Biochemist: This site on an OmpA-like domain-containing protein from Pseudomonadota mixes acidic and basic side chains with aromatic rings, so a binder must suit both charges while covering greasy surfaces. Ours is a nanobody, numbered sequentially rather than by an antibody scheme.

The target is: MRPSNSFIALLAVGGLTLGACTQTDPQTGRQDVNRLGTGAMIGALGGAAIGVLSGGDDANDRRQRALVGAGAGALAGGAIGAYMDNQERQLRDQLAGSEVEVRRSGDTLIIDVPQQVSFDFDSSDLRPEGRDALRQVAGVLVNNPSTTIDVIGHTDSVGQPEYNVRLSQRRAQSVATFLISQGVRGDRILTDGRGATQPIATNATEQGRARNRRVEIQINPLTQPGA

The starting binder is: QVQLQESGGGLVQAGGSLRLSCAASGNTESIESMGWYRQAPGKEREFVAGIRGGVARYADSVKGRFTISRDNAKNTVYLQMNSLKPEDTAVYYCAAALWDDDRPYWGQGTQVTVSS

Backbone model:
């Protein structure tokens, strides 16, 4: 195929299976609960599973519990601010001069990766400039393991809504797959494709549409469950 | 499934114009977007122009010189290339994406050569 390999981003492959396992009931317990609360789990990609965030705090809360239960270092409440401040500084330093924007909302760090940097028109294959920026992001994420990572794809409002949801999901998966290839643990990452449902600017102008075409990487502190 | 057939390539002098066409056949009702990519010798393929929902987008290197348009009745997309430069020399590929199929579809390519 002449374009590199746009379908790689959609390798949330095959993982629907078990969502079908009459999942209403937890015969195997843990997996069934995860599926009931987080939507479909993505099948393995090169031996790593990338989950799909299908909304709500429940999916994030279950991921945090699973990570802490597996021995990941949860942050005490008083340490969160300083940890995220330091990580924000690292990200801003590493991404200085790029078109990738770092934002902070409370204890969440948000990295906005514009489509123009990361993907060609209608593609989910990462461009070289996007890979360069994401390599820097991955380095910081590896050095700061006490976080969870949501990779969320967004489009403008042009075209079919269902196509936009699938395209944004494929783009989120491409970003997640690349981060994993750079050493980020896959169990920290959930992906979502939201199509055009969460604009940050008007879709009435090309300037606004360009701002809406993005992948967001949302970085949240890993905290004790049930707090 | 769709099939894409490019035409209109050729040799042209710098500063000249050329119009590429790409006719789609098969399941054309499912086409969400169409566009053009190009690959020069020794370089990676690069995006040129695309159109979706009547909205066109262009690579920075061709803005103001190239225009993409689509004739839905003929299931054909056009690339009008003006003010051509030797750097525009490449094989130009038509591409399509379908709203109900995740596979990209490609034409066979047409050579554009811009001489000094």
């Amino acid at each position: 195929m002449r374009p590199s390999n746009s379908f790689i981003a959609l390798l949330a492959v095959g993982g629907l299976t078990l969502g079908a396992c009459t999942q209403t009931d937890p015969q195997t317990g843990r997996q069934d609960v995860n599926r009931l609360g987080t939507g479909a789990m993505i099948g393995a990609l090169g031996g790593a599973a990338i989950g799909v965030l299908s909304g709500g705090d429940d999916a994030n809360d279950r991921r945090q519990r699973a990570l802490v239960g597996a021995g990941a270092g949860a942050l005490a409440g008083g340490a969160i601010g300083a940890y995220m401040d330091n990580q924000e500084r690292q990200l801003r330093d590493q991404l200085a001069g790029s078109e990738v924007e770092v934002r902070r909302s409370g204890d969440t760090l948000i990295i906005d990766v514009p489509q123009q940097v990361s993907f060609d028109f209608d593609s989910s294959d990462l461009r070289p400039e996007g890979r360069d920026a994401l390599r820097q992001v991955a380095g910081v994420l590896v050095n700061n393991p006490s976080t969870t990572i949501d990779v969320i794809g967004h489009t403008d409002s042009v075209g079919q809504p269902e196509y936009n949801v699938r395209l944004s999901q494929r783009r989120a998966q491409s970003v997640a797959t690349f981060l994993i290839s750079q050493g980020v643990r896959g169990d920290r990452i959930l992906t979502d494709g939201r199509g055009a449902t969460q604009p940050i600017a008007t879709n009435a102008t090309e300037q606004g549409r360009a701002r809406n075409r993005r992948v967001e990487i949302q970085i949240n502190p890993l905290t004790q469950p049930g707090a | 499934q769709v099939q894409l057939q490019e035409s209109g390539g050729g040799l042209v002098q710098a500063g000249g114009s050329l119009r590429l066409s790409c006719a789609a056949s098969g399941n054309t009702e499912s086409i969400e977007s169409m566009g053009w990519y190009r690959q020069a010798p020794g370089k990676e393929r690069e995006f040129v122009a695309g159109i979706r929902g009547g909205v066109a987008r262009y690579a920075d290197s061709v803005k103001g010189r190239f225009t993409i348009s689509r004739d839905n009745a003929k299931n054909t997309v056009y690339l009008q290339m003006n003010s051509l430069k030797p750097e525009d020399t490449a094989v130009y590929y038509c591409a399509a994406a379908l709203w109900d199929d995740d596979r990209p579809y490609w034409g066979q390519g047409t050579q554009v050569t811009v001489s000094s």

Structural biologist: The structures and binding effects are all computed, and none has been checked by experiment.

Biochemist: Binder R52 forms salt bridges with target D122 and D156, R57 lies against target F121 and R213, and D100 grazes target R166. Imagine a variant with R52→A, R57→K and D100→Y. How does its affinity compare?

Structural biologist: Predicted affinity is far lower, with no reliable pose. Losing the R52 salt bridges may be responsible, though three changes come together. The start remains the parent, our best design so far.

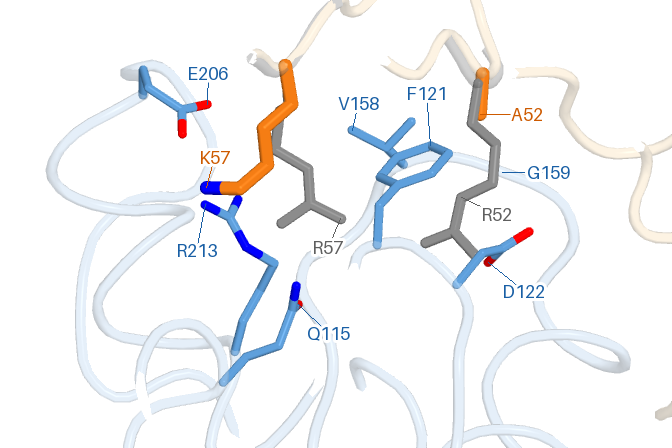
R52→A and R57→K on the parent's pose near target D122 and R213, with old side chains gray, new ones orange and target residues blue. In every panel, a dashed line is a polar contact in that particular model; the text goes by what most predictions agree on, which may be fewer bonds.

Biochemist: Binder M34 brushes target F121, and V55 rests on target V158. What would you anticipate from M34→F with V55→I?

Structural biologist: Essentially no change in predicted binding, so the parent stays. Both contacts persist, probably because the replacements are also hydrophobic.

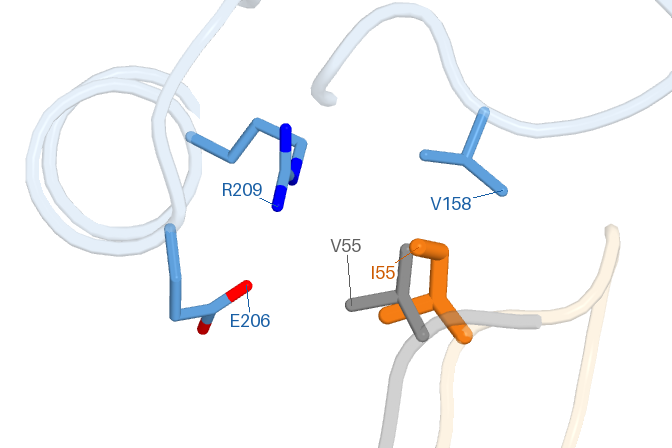
V55→I beside target V158.

Biochemist: Binder W99 touches target Q160, and its backbone hydrogen-bonds to target R166. Would W99→I help, alongside R52→K at the target's aspartates and R57→E at its R213?

Structural biologist: Yes, it is predicted to help, and this variant becomes the parent. The pose shifts. K52 bridges to target D122 but not D156, and I99 keeps the old contacts. E57 gains a salt bridge to target R213 and a hydrogen bond to target Q115, despite nearing acidic D156. Turning repulsion from R213 into attraction plausibly contributes, but no change is isolated.

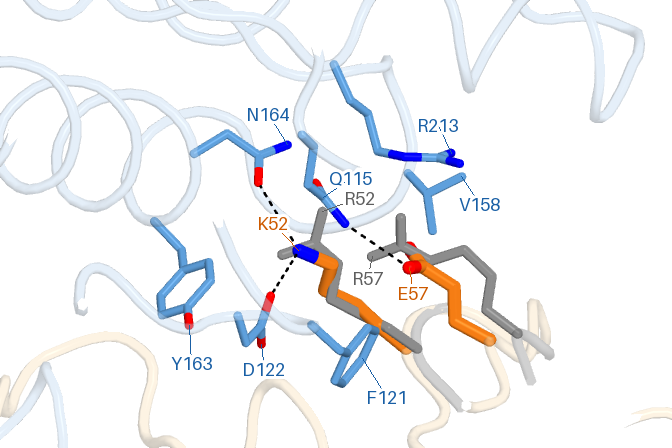
R52→K and R57→E with target Q115, D122 and R213.

Biochemist: Binder S30 has no lasting contact, and A97 sits against target Y163. Does the variant with S30→D and A97→H bind more tightly?

Structural biologist: Yes, far more tightly in the model, and both changes carry forward. The pose shifts again: H97 presses against target D122 and hydrogen-bonds to its backbone, while binder Y37 gains packing against target D120. D30 finds no steady partner, so I suspect the histidine, which offers a polar bond that alanine's side chain cannot.

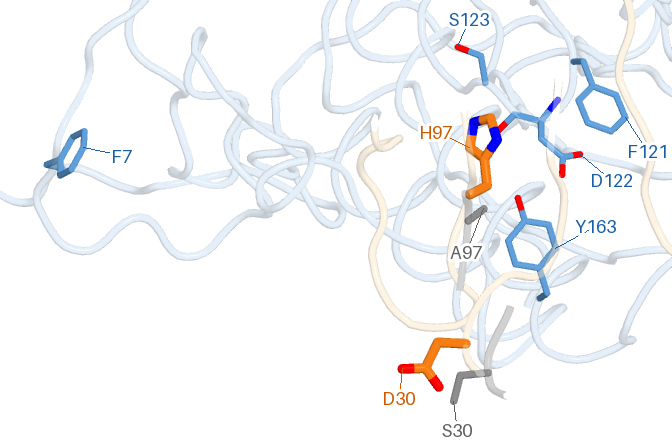
A97→H and S30→D, with target D122 and Y163.

Biochemist: Binder G50 only skims target F121, and V55 covers target V158. Picture the parent with G50→S and V55→E. How does affinity compare?

Structural biologist: It is computed to be far lower, without a dependable pose. Glutamate probably suits the nonpolar valine poorly, and serine may crowd the ring.

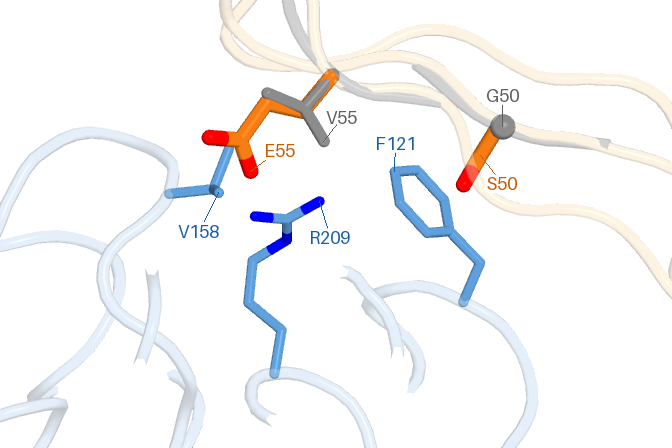
V55→E and G50→S on the parent's pose near target V158 and F121.

Biochemist: Binder E57 and D102 pair with target R213 and R170, respectively. What if you tried E57→I and D102→E, plus G50→L beside target F121?

Structural biologist: I would expect a steep decline. No convincing pose emerges, so I can only infer that losing the charge at 57 or adding bulk at 50 hurts.

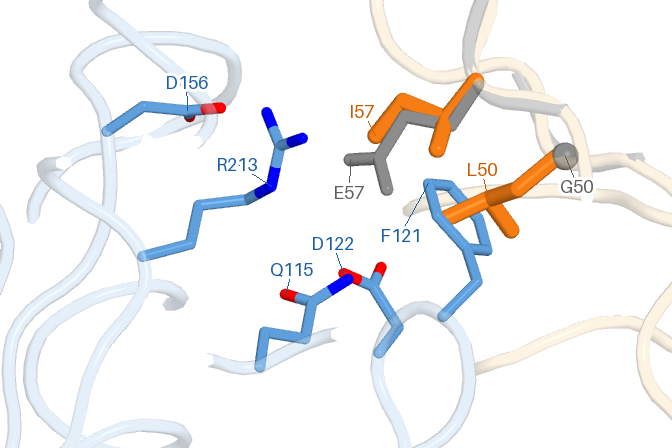
E57→I and G50→L on the parent's pose near target F121 and R213.

Biochemist: Binder D100 hardly reaches target R166, and R103 has no stable contact. Would D100→Y with R103→E help engagement?

Structural biologist: No, modelled engagement seems unaffected, and the parent stays. Y100 meets target E162, and its backbone bonds to target R166. Binder K52 and I99 gain contact with target Y163, but K52 loses its hydrogen bond to target N164. These may cancel out.

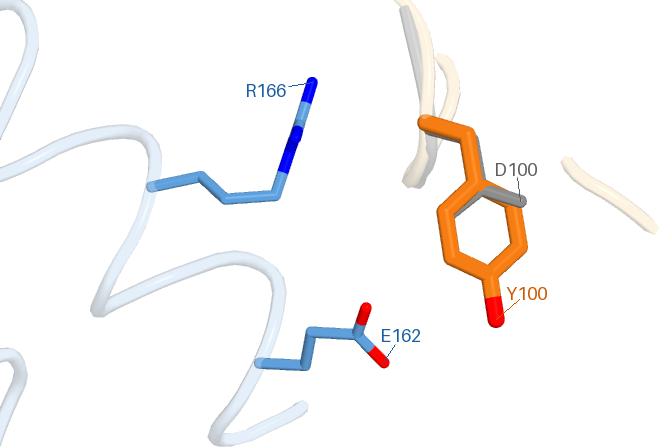
D100→Y near target E162 and R166, with the parent laid onto the variant's pose.

Biochemist: Binder S33 touches target F121 and hydrogen-bonds to target D122, while I51 grazes that same ring. Do S33→A and I51→M give tighter binding?

Structural biologist: No, predicted binding is weaker. Both positions keep their contact with the ring, but alanine has no hydroxyl to offer D122, which likely explains the loss.

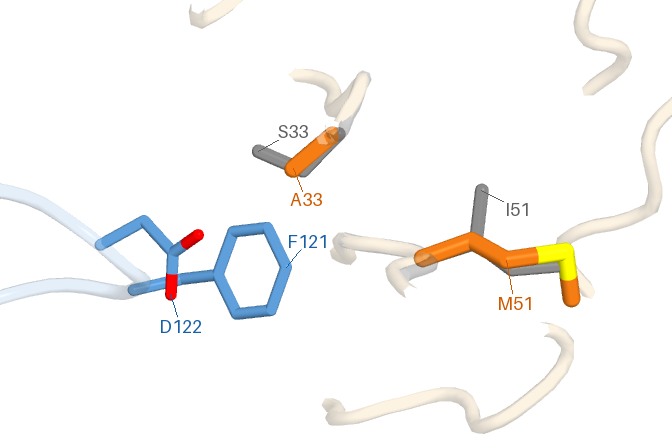
S33→A and I51→M near target F121 and D122, with the parent laid onto the variant's pose.

Biochemist: Imagine only G50→L and D100→W, where the parent lightly touches target F121 and R166. What happens to affinity?

Structural biologist: It is predicted to fall sharply, with no trustworthy pose. Since position 100 accepted tyrosine, crowding by leucine is the likelier cause.

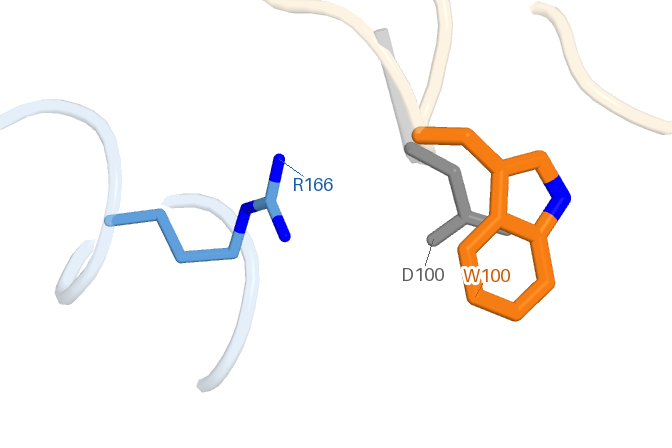
D100→W on the parent's pose near target R166.

Biochemist: Binder E32 hydrogen-bonds to the backbone and side chain of target Q160, and K52 engages target D122 and N164. What would you anticipate from E32→D with K52→F?

Structural biologist: A large decline in computed binding, and no settled pose. Phenylalanine cannot form the salt bridge, and aspartate may be too short to reach Q160.

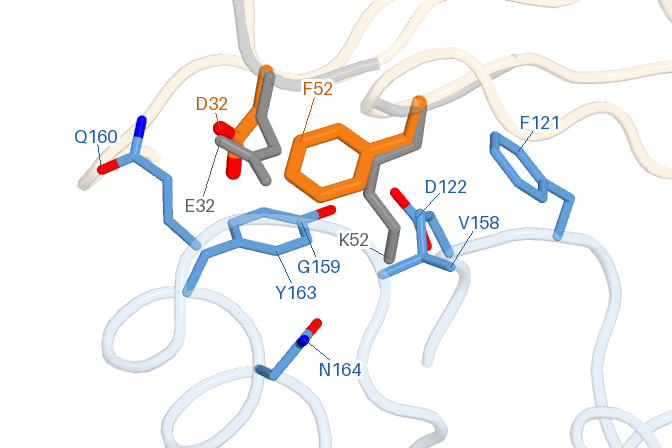
K52→F and E32→D on the parent's pose near target D122, Q160 and N164.

Biochemist: Binder S33 and H97 both bond to target D122, as E32 does to target Q160. Would E32→V, S33→R and H97→K help?

Structural biologist: No, they are expected to hinder engagement severely, and the pose is uncertain. Positive charges near an aspartate sound attractive, but these long side chains may not fit, and valine gives up glutamate's hydrogen bonds.

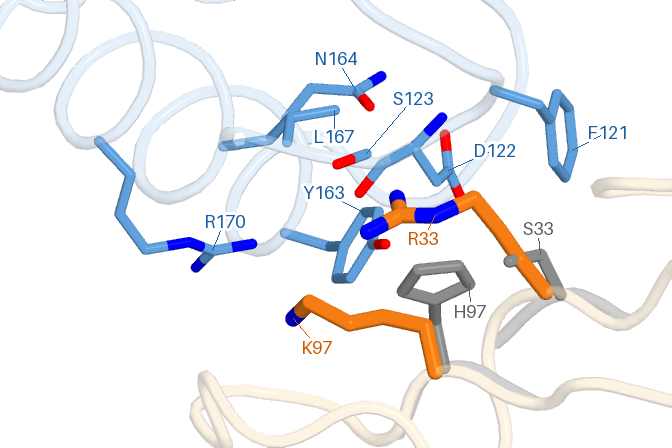
S33→R and H97→K on the parent's pose near target F121 and D122.

Biochemist: Besides bonding to target Q160, binder E32 leans on target Y163. Binder D101 has no steady partner. Does a variant with E32→F and D101→P bind more tightly?

Structural biologist: No, modelled binding is far weaker. F32 touches both target residues but loses the hydrogen bonds, and extra packing by binder K52 and I99 apparently cannot compensate. Proline might also strain its loop.

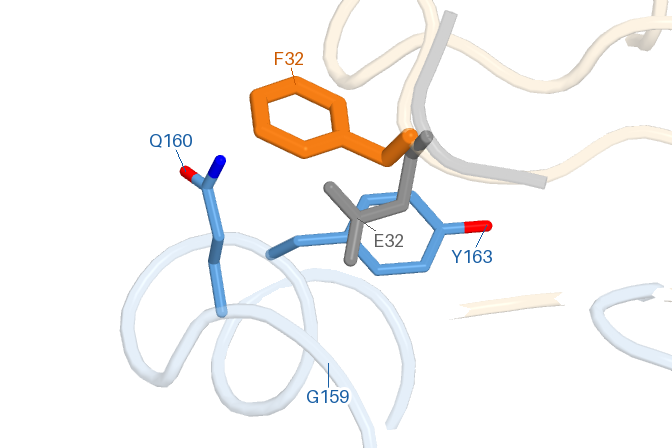
E32→F beside target Q160 and Y163.

Biochemist: Suppose those positions take E32→Y and D101→T, with L98→F where the binder brushes target Y163. How does affinity compare?

Structural biologist: It is predicted to be far lower. Y32 bonds to the backbone of target Q160 but not its side chain, while F98 and T101 add no contacts. Binder K52 also loses target G159 and N164. The missing polar bonds may account for part of the drop.

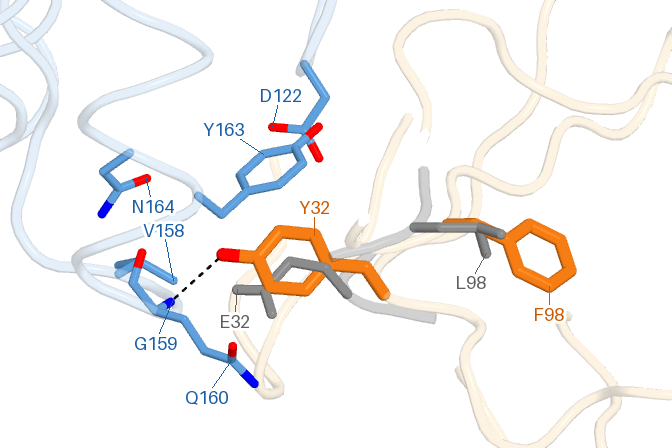
E32→Y and L98→F with target Q160, Y163 and N164.

Biochemist: What would you anticipate from S33→L and H97→Y, replacing two partners of target D122, with G50→A next to target F121?

Structural biologist: A large predicted decline, with no credible pose. Lost hydrogen bonds and crowding are both plausible, and I cannot separate them.

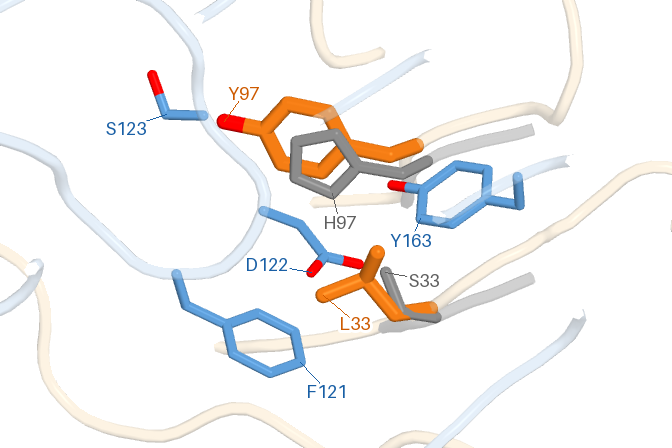
H97→Y and S33→L on the parent's pose near target F121 and D122.

Biochemist: Which design comes out best overall?

Structural biologist: The one carrying S30→D, R52→K, R57→E, A97→H and W99→I. It is predicted to bind far better than the start, with a confidently modelled interface.

Its sequence is: QVQLQESGGGLVQAGGSLRLSCAASGNTEDIESMGWYRQAPGKEREFVAGIKGGVAEYADSVKGRFTISRDNAKNTVYLQMNSLKPEDTAVYYCAAHLIDDDRPYWGQGTQVTVSS

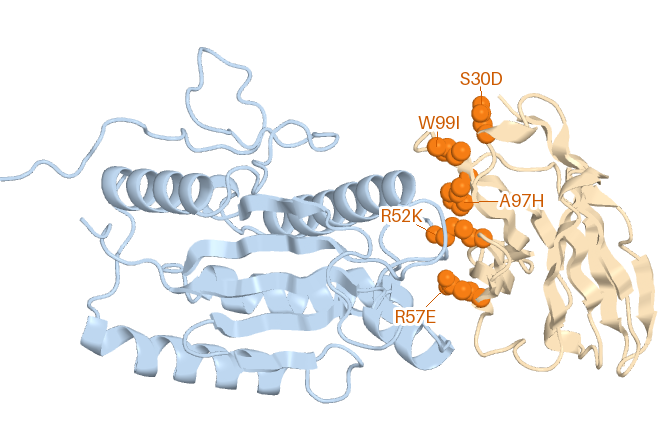
The final complex, with the target pale blue, the binder pale orange and side chains that differ from the start as orange spheres.

Biochemist: What does this target want from a binder?

Structural biologist: The predictions favor surrounding target D122 with a small hydroxyl at binder position 33, a positive charge at 52 and histidine at 97. They favor acids at binder 57 and 102, facing target R213 and R170, and glutamate at 32 for target Q160. Binder Y37 and F47 supply aromatic packing around target D120 and F121, while valine or isoleucine at 55 covers target V158.

They disfavor replacing binder E32, removing the hydroxyl at 33, making 52 or 57 nonpolar, putting an acid at 55, or adding any of the tested side chains at G50. Because every variant combines changes, each of these preferences remains an inference.